Client: What catches the eye on this target is a phenylalanine ring with four side chains of the starting binder gathered on it. The target is a bacterial phasin family protein, and the sequence may be only one domain of it.
Target sequence: MATLYDRVVKGMEVALETAQKSVEALMGKAEDTAEVIKLRLEKTRLEREISRKFAELGSKLYEKAVREGKEVGILQEPEVQQLIEDLKRMDRELAHTQALMEQEIRKQEEAKAS
Starting binder: DEEDEEKRYLIRVVRRAMPDALRVLAEQMVREALEAGDDGESTEEAAREVTEAFSSVADRIIEQIEEAQ
Which phenylalanine is it, and what surrounds it?

Consultant: It is the target's F54. The binder has an F54 of its own, so I always say whose residue I mean. On the binder's first helix, V13, R16, A17 and D20 all touch the target's F54, and D20 also hydrogen-bonds to the target's S51. Nearby, M18 packs on the target's L61, and E6 forms a salt bridge with its K88. On the second helix, the binder's F54 packs on the target's Y62, I61 sits on L61 and L75, and R60 and Q64 hydrogen-bond to the backbone of K70 and E71. The structures and the changes in binding are all computed, not measured, and whether any candidate really binds is unknown. Each candidate modifies the best design so far, the reference.

Client: True or false: with M18->L + D20->I + E27->D + R31->L, the candidate no longer binds the target as well as the reference?

Consultant: False; it is predicted to bind better, and it becomes the new reference. At position 18, leucine keeps the contact with the target's L61 and adds G58. At 20, isoleucine gives up the hydrogen bond to S51 but still packs on the target's F54 and A55. Positions 27 and 31 have no steady contact before or after. A greasy side chain probably suits the surface beside F54 better than a charged one, though the four substitutions are not separated.

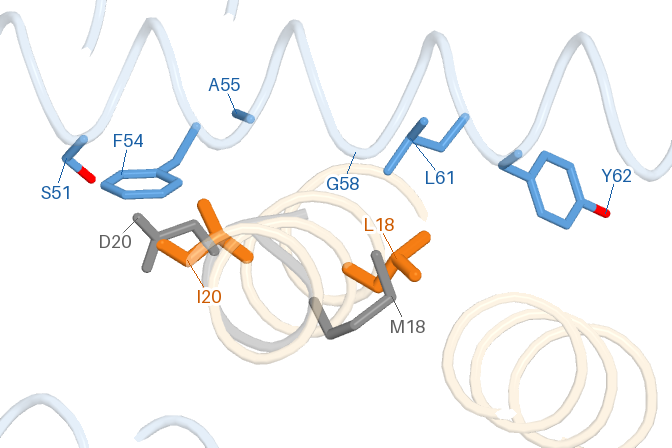
M18->L and D20->I, with the old side chains gray, the new ones orange and the target's residues, including F54, A55 and L61, blue. Dashes in these pictures mark polar contacts in a single prediction; the text goes by what most predictions agree on, which may be fewer bonds.

Client: Should the Q64->R candidate be considered a downgrade from the reference?

Consultant: Yes, and a large one by prediction, so the reference stays. Q64, on the second helix, hydrogen-bonds to the backbone of the target's E71 and packs on V72. With arginine, the modelling finds no dependable placement, so no new contacts can be read. Arginine is longer and carries a charge, and it probably does not fit where the neutral glutamine did. This substitution is alone, so the predicted loss belongs to it.

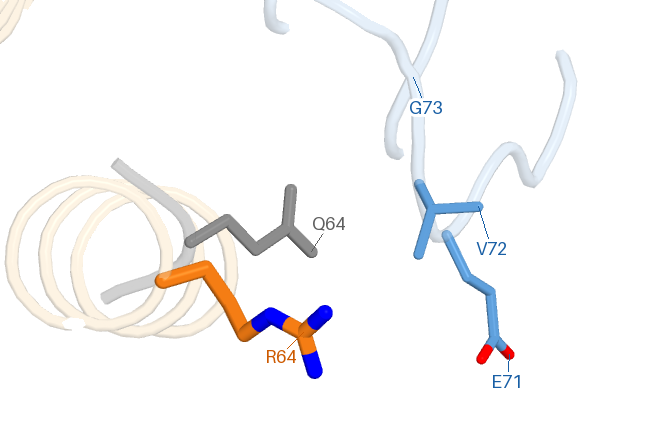
Q64->R, laid onto the earlier pose, near the target's E71, V72 and G73.

Client: Is binding preserved in the E44->A candidate?

Consultant: Preserved and improved, according to the prediction, and alanine is carried forward. E44, at the start of the second helix, packs on the target's T3 and hydrogen-bonds to the backbone of L4. Alanine makes no steady contact at all. The contacts therefore don't explain the gain; they show only that these two are dispensable in the model.

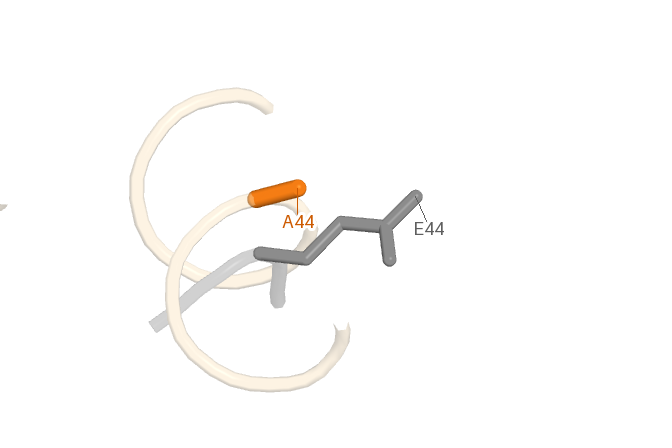
E44->A, with the old binder laid onto the new pose; no target residue lies close enough to be drawn.

Client: Might L22->G + V24->G + A68->S be expected to make the binder poorer?

Consultant: No; better binding is predicted, and all three substitutions join the reference. Positions 22 and 68 have no steady contact in either version. V24 only grazes the target's A55, while G24 lies loosely near R7, V8, G11 and M12. The pose shifts: L10 and V14 now pack on the target's L75 and L18 reaches Y62, but V13 loses the target's F54, V57 loses A65, and R60 loses its hydrogen bond to K70's backbone. Small glycines may let the first helix settle differently, but this trade of contacts doesn't settle why the result improves.

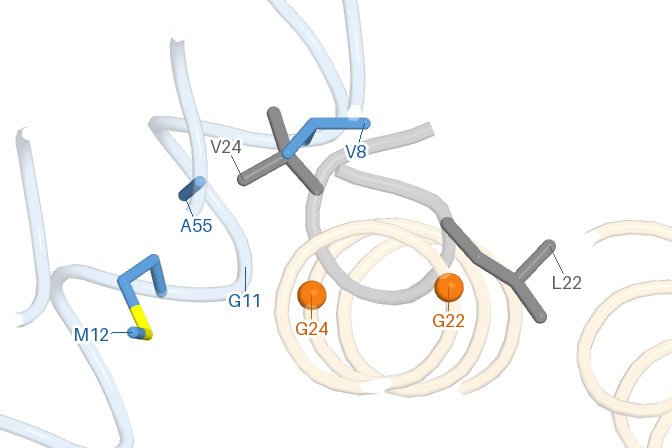
L22->G and V24->G, with the target's V8, G11, M12 and A55.

Client: A basic question: what does E6->Q + L18->R + Q28->H do to affinity for the target?

Consultant: It lowers it sharply, by prediction, and the reference is unchanged. In the reference, E6 holds its salt bridge with the target's K88, L18 packs on G58, L61 and Y62, and Q28 packs on R7 and K10. The candidate has no reliable modelled pose, so the replacements' contacts are unknown. Arginine probably puts a charge where leucine met largely greasy neighbors, but no single substitution can be blamed.

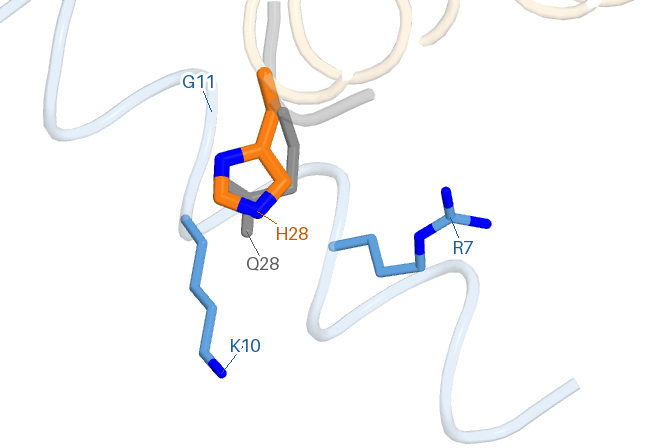
Q28->H, laid onto the earlier pose, near the target's R7, K10 and G11.

Client: True or false: L10->A + V14->L + E32->Q + F54->Y, all in the binder, leaves it binding less well than the reference?

Consultant: True; it is predicted to bind less well, and it is set aside. A10 just grazes the target's L75, where L10 packed firmly. L14 packs on L61 instead of L75. Q32 loses E32's salt bridge with the target's R7, and Y54 keeps Y62 but loses L4. In a shifted pose, V13 regains the target's F54, while I20 loses M12 and L25 loses L4 and R7. One likely factor is that neutral glutamine cannot replace a salt bridge, but the four changes stay entangled.

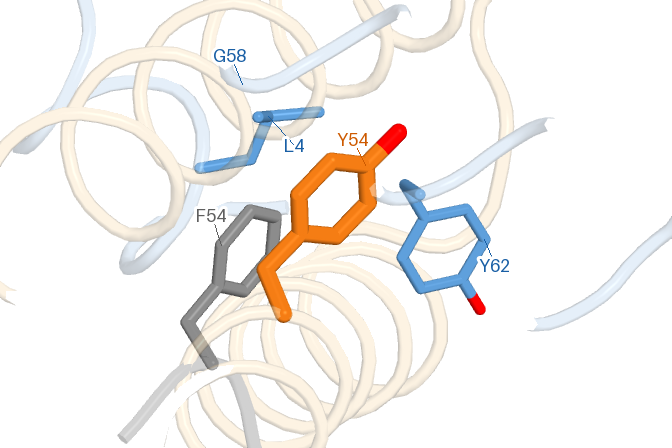
The binder's F54->Y, with the target's L4, G58 and Y62.

Client: Is A17->H + G24->R + D27->H a downgrade from the reference, or an upgrade?

Consultant: A downgrade, and a severe one in the predictions; the reference stands. A17 packs on the target's F54 and L57, G24 lies loosely by R7, V8, G11 and M12, and D27 packs on G11. No trustworthy pose emerges for the candidate. All three new side chains are bulkier, and histidine in place of alanine may crowd the target's F54, but the result belongs to the set.

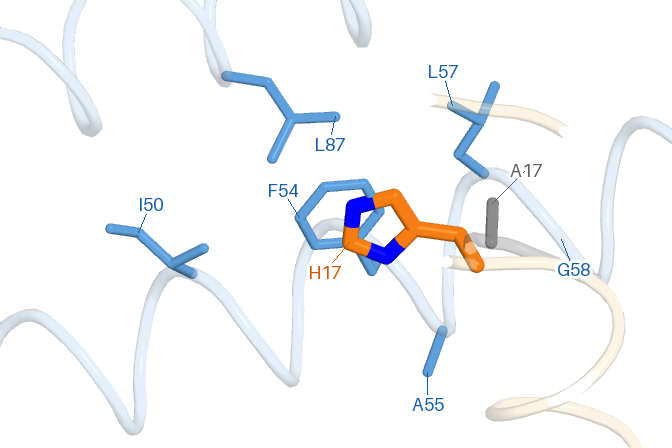
A17->H, laid onto the earlier pose, near the target's F54, L57 and L87.

Client: Does L25->E + Q28->A preserve binding?

Consultant: It does more than that: binding is predicted to improve, and the pair enters the reference. L25 packs on the target's L4 and R7, and Q28 on R7 and K10; neither replacement has a steady contact. Elsewhere, V13 returns to the target's F54, V57 to A65, and R60 hydrogen-bonds to A65's backbone, while L10 and V14 leave L75 and I20 leaves M12. Contacts near the start of the target chain may simply matter less than those around F54 and A65.

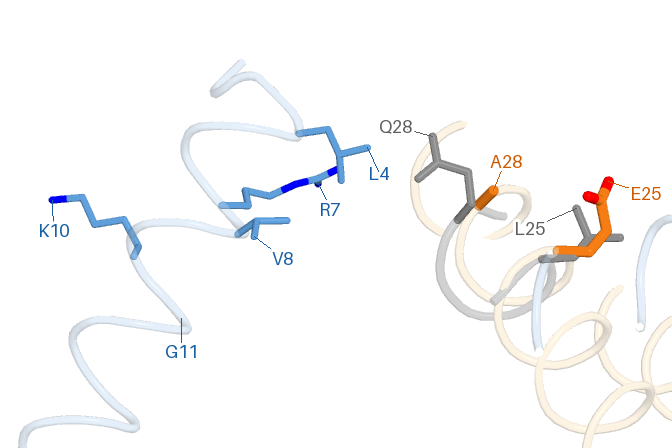
L25->E and Q28->A, with the target's L4, R7 and K10.

Client: Might R16->W + F54->T + I61->M, again in the binder, be expected to bind more poorly?

Consultant: Yes, much more poorly is the prediction, so nothing is carried forward. R16 packs on the target's F54, the binder's F54 on Y62, and I61 on L61 and L75. The model offers no secure pose for the replacements. Threonine has no aromatic ring to set against Y62, which may contribute, but the three substitutions are not told apart.

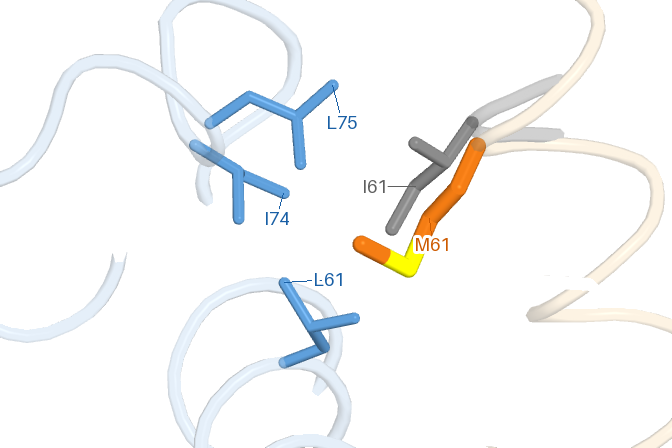
I61->M, laid onto the earlier pose, near the target's L61, I74 and L75.

Client: And what does S42->E do to affinity?

Consultant: It leaves it about where it was, by prediction, and the reference keeps its serine. Position 42, near the start of the second helix, has no steady target contact with either residue. With nothing touched, a neutral result is unsurprising.

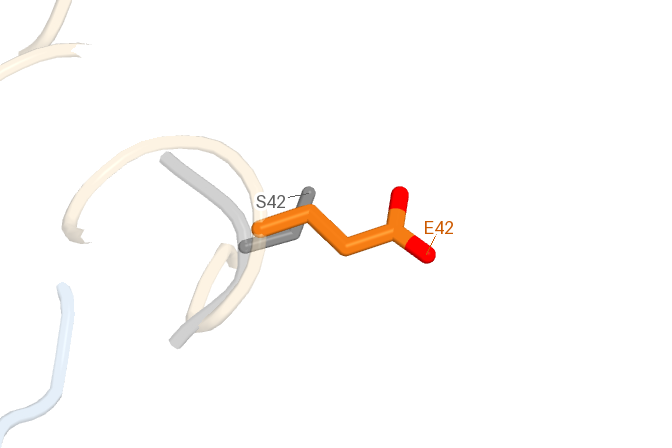
S42->E, with the old binder laid onto the new pose; no target residue is near enough to be drawn.

Client: True or false: a candidate with L18->W + F54->A + Q64->R in the binder falls short of the reference?

Consultant: True, and far short in the predictions; the reference remains. L18 packs on the target's G58, L61 and Y62, the binder's F54 on Y62, and Q64 hydrogen-bonds to E71's backbone. Again the new contacts cannot be read with confidence. Q64->R was predicted to be very damaging alone in an earlier reference, so it may be enough here, which leaves the other two substitutions unjudged.

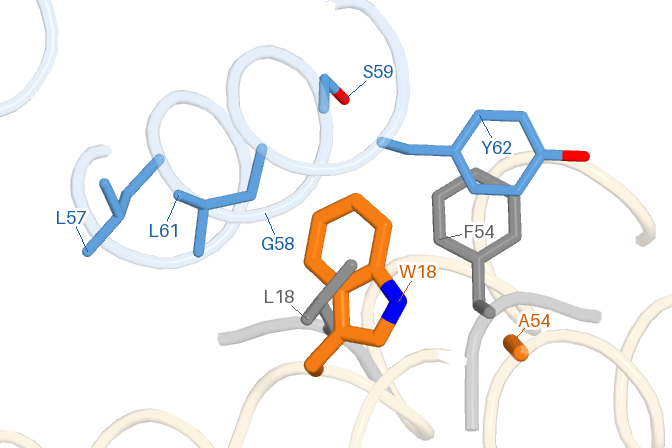
L18->W and the binder's F54->A, laid onto the earlier pose, near the target's G58, L61 and Y62.

Client: Should L10->F + F54->M + R60->E in the binder count as a downgrade?

Consultant: Yes, a large predicted one, and it is not adopted. L10 now packs on the target's I84, the binder's F54 on Y62, and R60 hydrogen-bonds to the backbone of A65 and K70. The candidate's own pose is too uncertain to interpret. Glutamate reverses arginine's charge and is shorter, so those hydrogen bonds are probably hard to keep, though the other changes could matter as much.

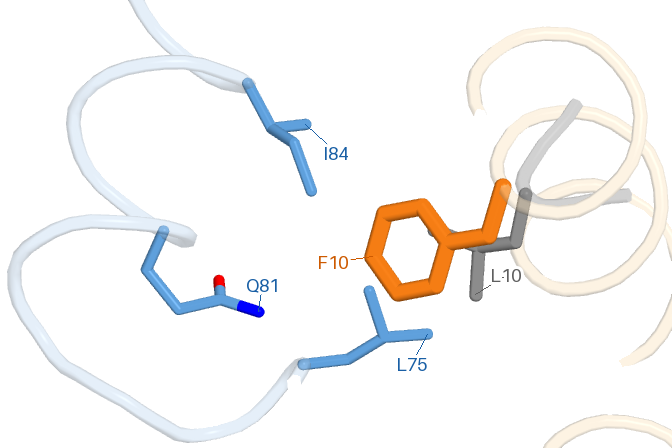
L10->F, with the target's L75, Q81 and I84.

Client: Is binding preserved with F54->E + R60->K + I61->V in the binder?

Consultant: No; it is predicted to be greatly reduced, and the reference holds. The same contacts are at stake: the binder's F54 on Y62, R60 to the backbone of A65 and K70, and I61 on L61 and L75. No firm pose shows what replaces them. Lysine and valine are mild changes, whereas glutamate sets a charge against Y62's ring, so it is the likelier culprit, but that is not isolated.

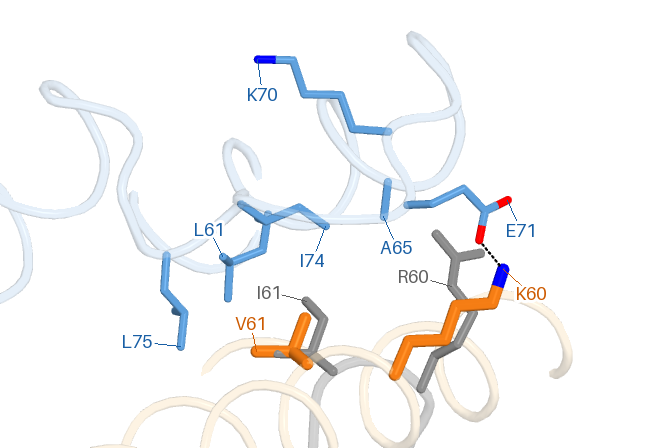
R60->K and I61->V, with the target's L61, A65, K70 and L75.

Client: Might R16->M + A21->R + F54->S + R60->A in the binder be expected to bind more weakly?

Consultant: Yes, far more weakly by prediction, and the reference is kept. Here the contacts are readable. M16 still packs on the target's F54. R21 gives up A55 but keeps G58 and adds S59 and Y62. S54 hardly meets Y62, and A60 has no steady contact, while V30 gains V8. Alanine's side chain cannot hydrogen-bond as R60 does, a plausible part of the loss. The contacts R21 gains do not rescue the candidate.

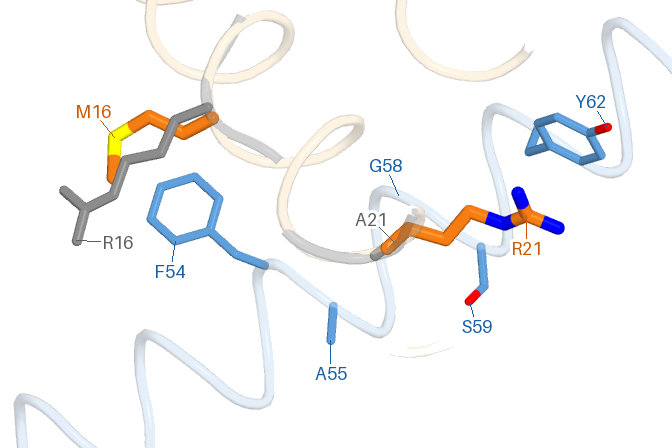
R16->M and A21->R, with the old binder laid onto the new pose, near the target's F54, G58 and Y62.

Client: What does V13->A + V57->R + I61->V + Q64->D do to affinity?

Consultant: It cuts it heavily, by prediction, so the reference stays as it is. V13 packs on the target's F54, V57 on Y62 and A65, and I61 on L61 and L75, while Q64 hydrogen-bonds to E71's backbone. The model gives no settled view of the new side chains. Arginine at 57 probably brings charge and bulk to a greasy contact, but four changes share the result.

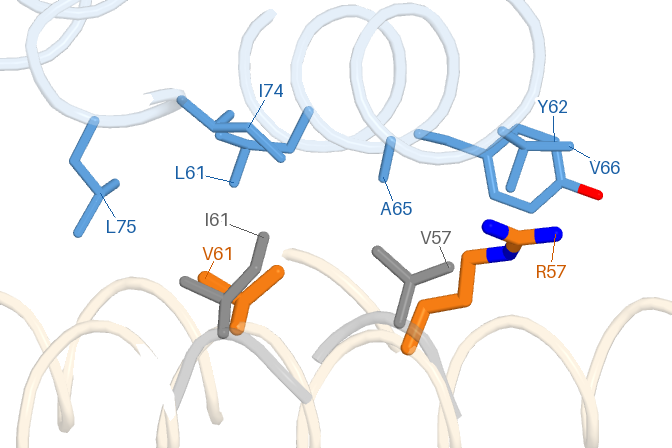
V57->R and I61->V, laid onto the earlier pose, near the target's L61, Y62, A65 and L75.

Client: True or false: E6->K + A21->G + L31->E weakens the binder relative to the reference?

Consultant: True; much weaker binding is predicted, and the substitutions are dropped. K6 loses the salt bridge with the target's K88, G21 gives up A55 and G58 for a faint touch on T18, and position 31 has no steady contact either way. The pose shifts, and V13 loses the target's F54 while L18 loses Y62. Lysine facing K88 sets like charges against each other, a probable factor, though A21->G is not separated from it.

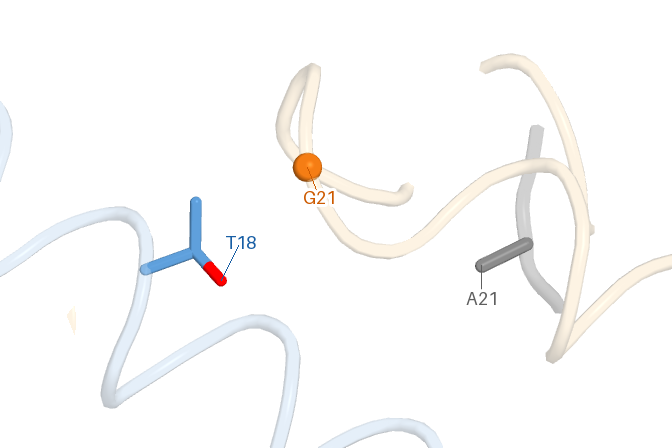
A21->G, with the old binder laid onto the new pose, near the target's T18.

Client: Which design is the overall best, then?

Consultant: The reference set by L25->E + Q28->A. It also carries M18->L, D20->I, E27->D, R31->L, E44->A, L22->G, V24->G and A68->S, and it is predicted to bind far better than the starting design.
Final binder: DEEDEEKRYLIRVVRRALPIAGRGEADAMVLEALEAGDDGESTAEAAREVTEAFSSVADRIIEQIEESQ

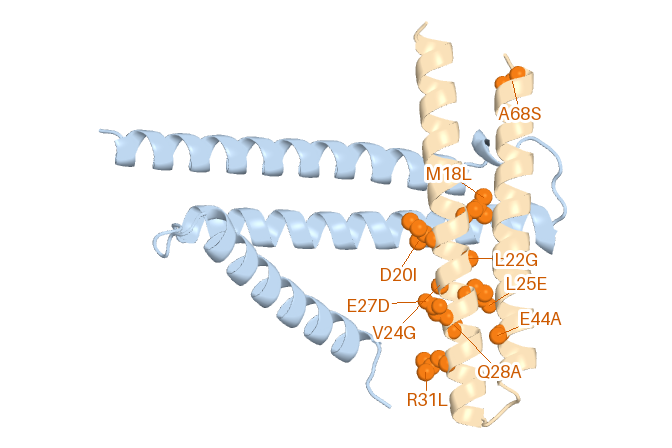
The whole final complex, target pale blue and binder pale orange, with side chains that differ from the start as orange spheres.

Client: What does this target want from a binder?

Consultant: The predictions favor a first helix that lays small or greasy side chains along the target's F54, A55, G58 and L61: V13, A17, L18, I20 and A21, with L10 farther along on I84. Large or charged replacements at 17, 18 and 21 appear only in candidates predicted to be far worse, as does glycine at 21. At 10, both smaller and larger side chains come with losses. E6 should stay acidic to face K88; neutral and positive replacements both come in failing sets.

On the second helix, Q64 has the clearest case: arginine fails alone, and arginine and aspartate fail in company. The binder's F54 on Y62, I61 on L61 and L75, and R60 on the backbone of A65 and K70 look worth keeping, since every set that changes them is predicted to be worse. Those changes always come together with others, so the share of each is unknown. V57 should probably stay greasy.

Contacts near the start of the target chain look less valuable. E44 gives up its contacts there with a predicted gain, and so do L25 and Q28 as a pair. What to avoid is charge or bulk pushed into the greasy middle, and trading the hydrogen bonds at R60 and Q64 for extra reach elsewhere.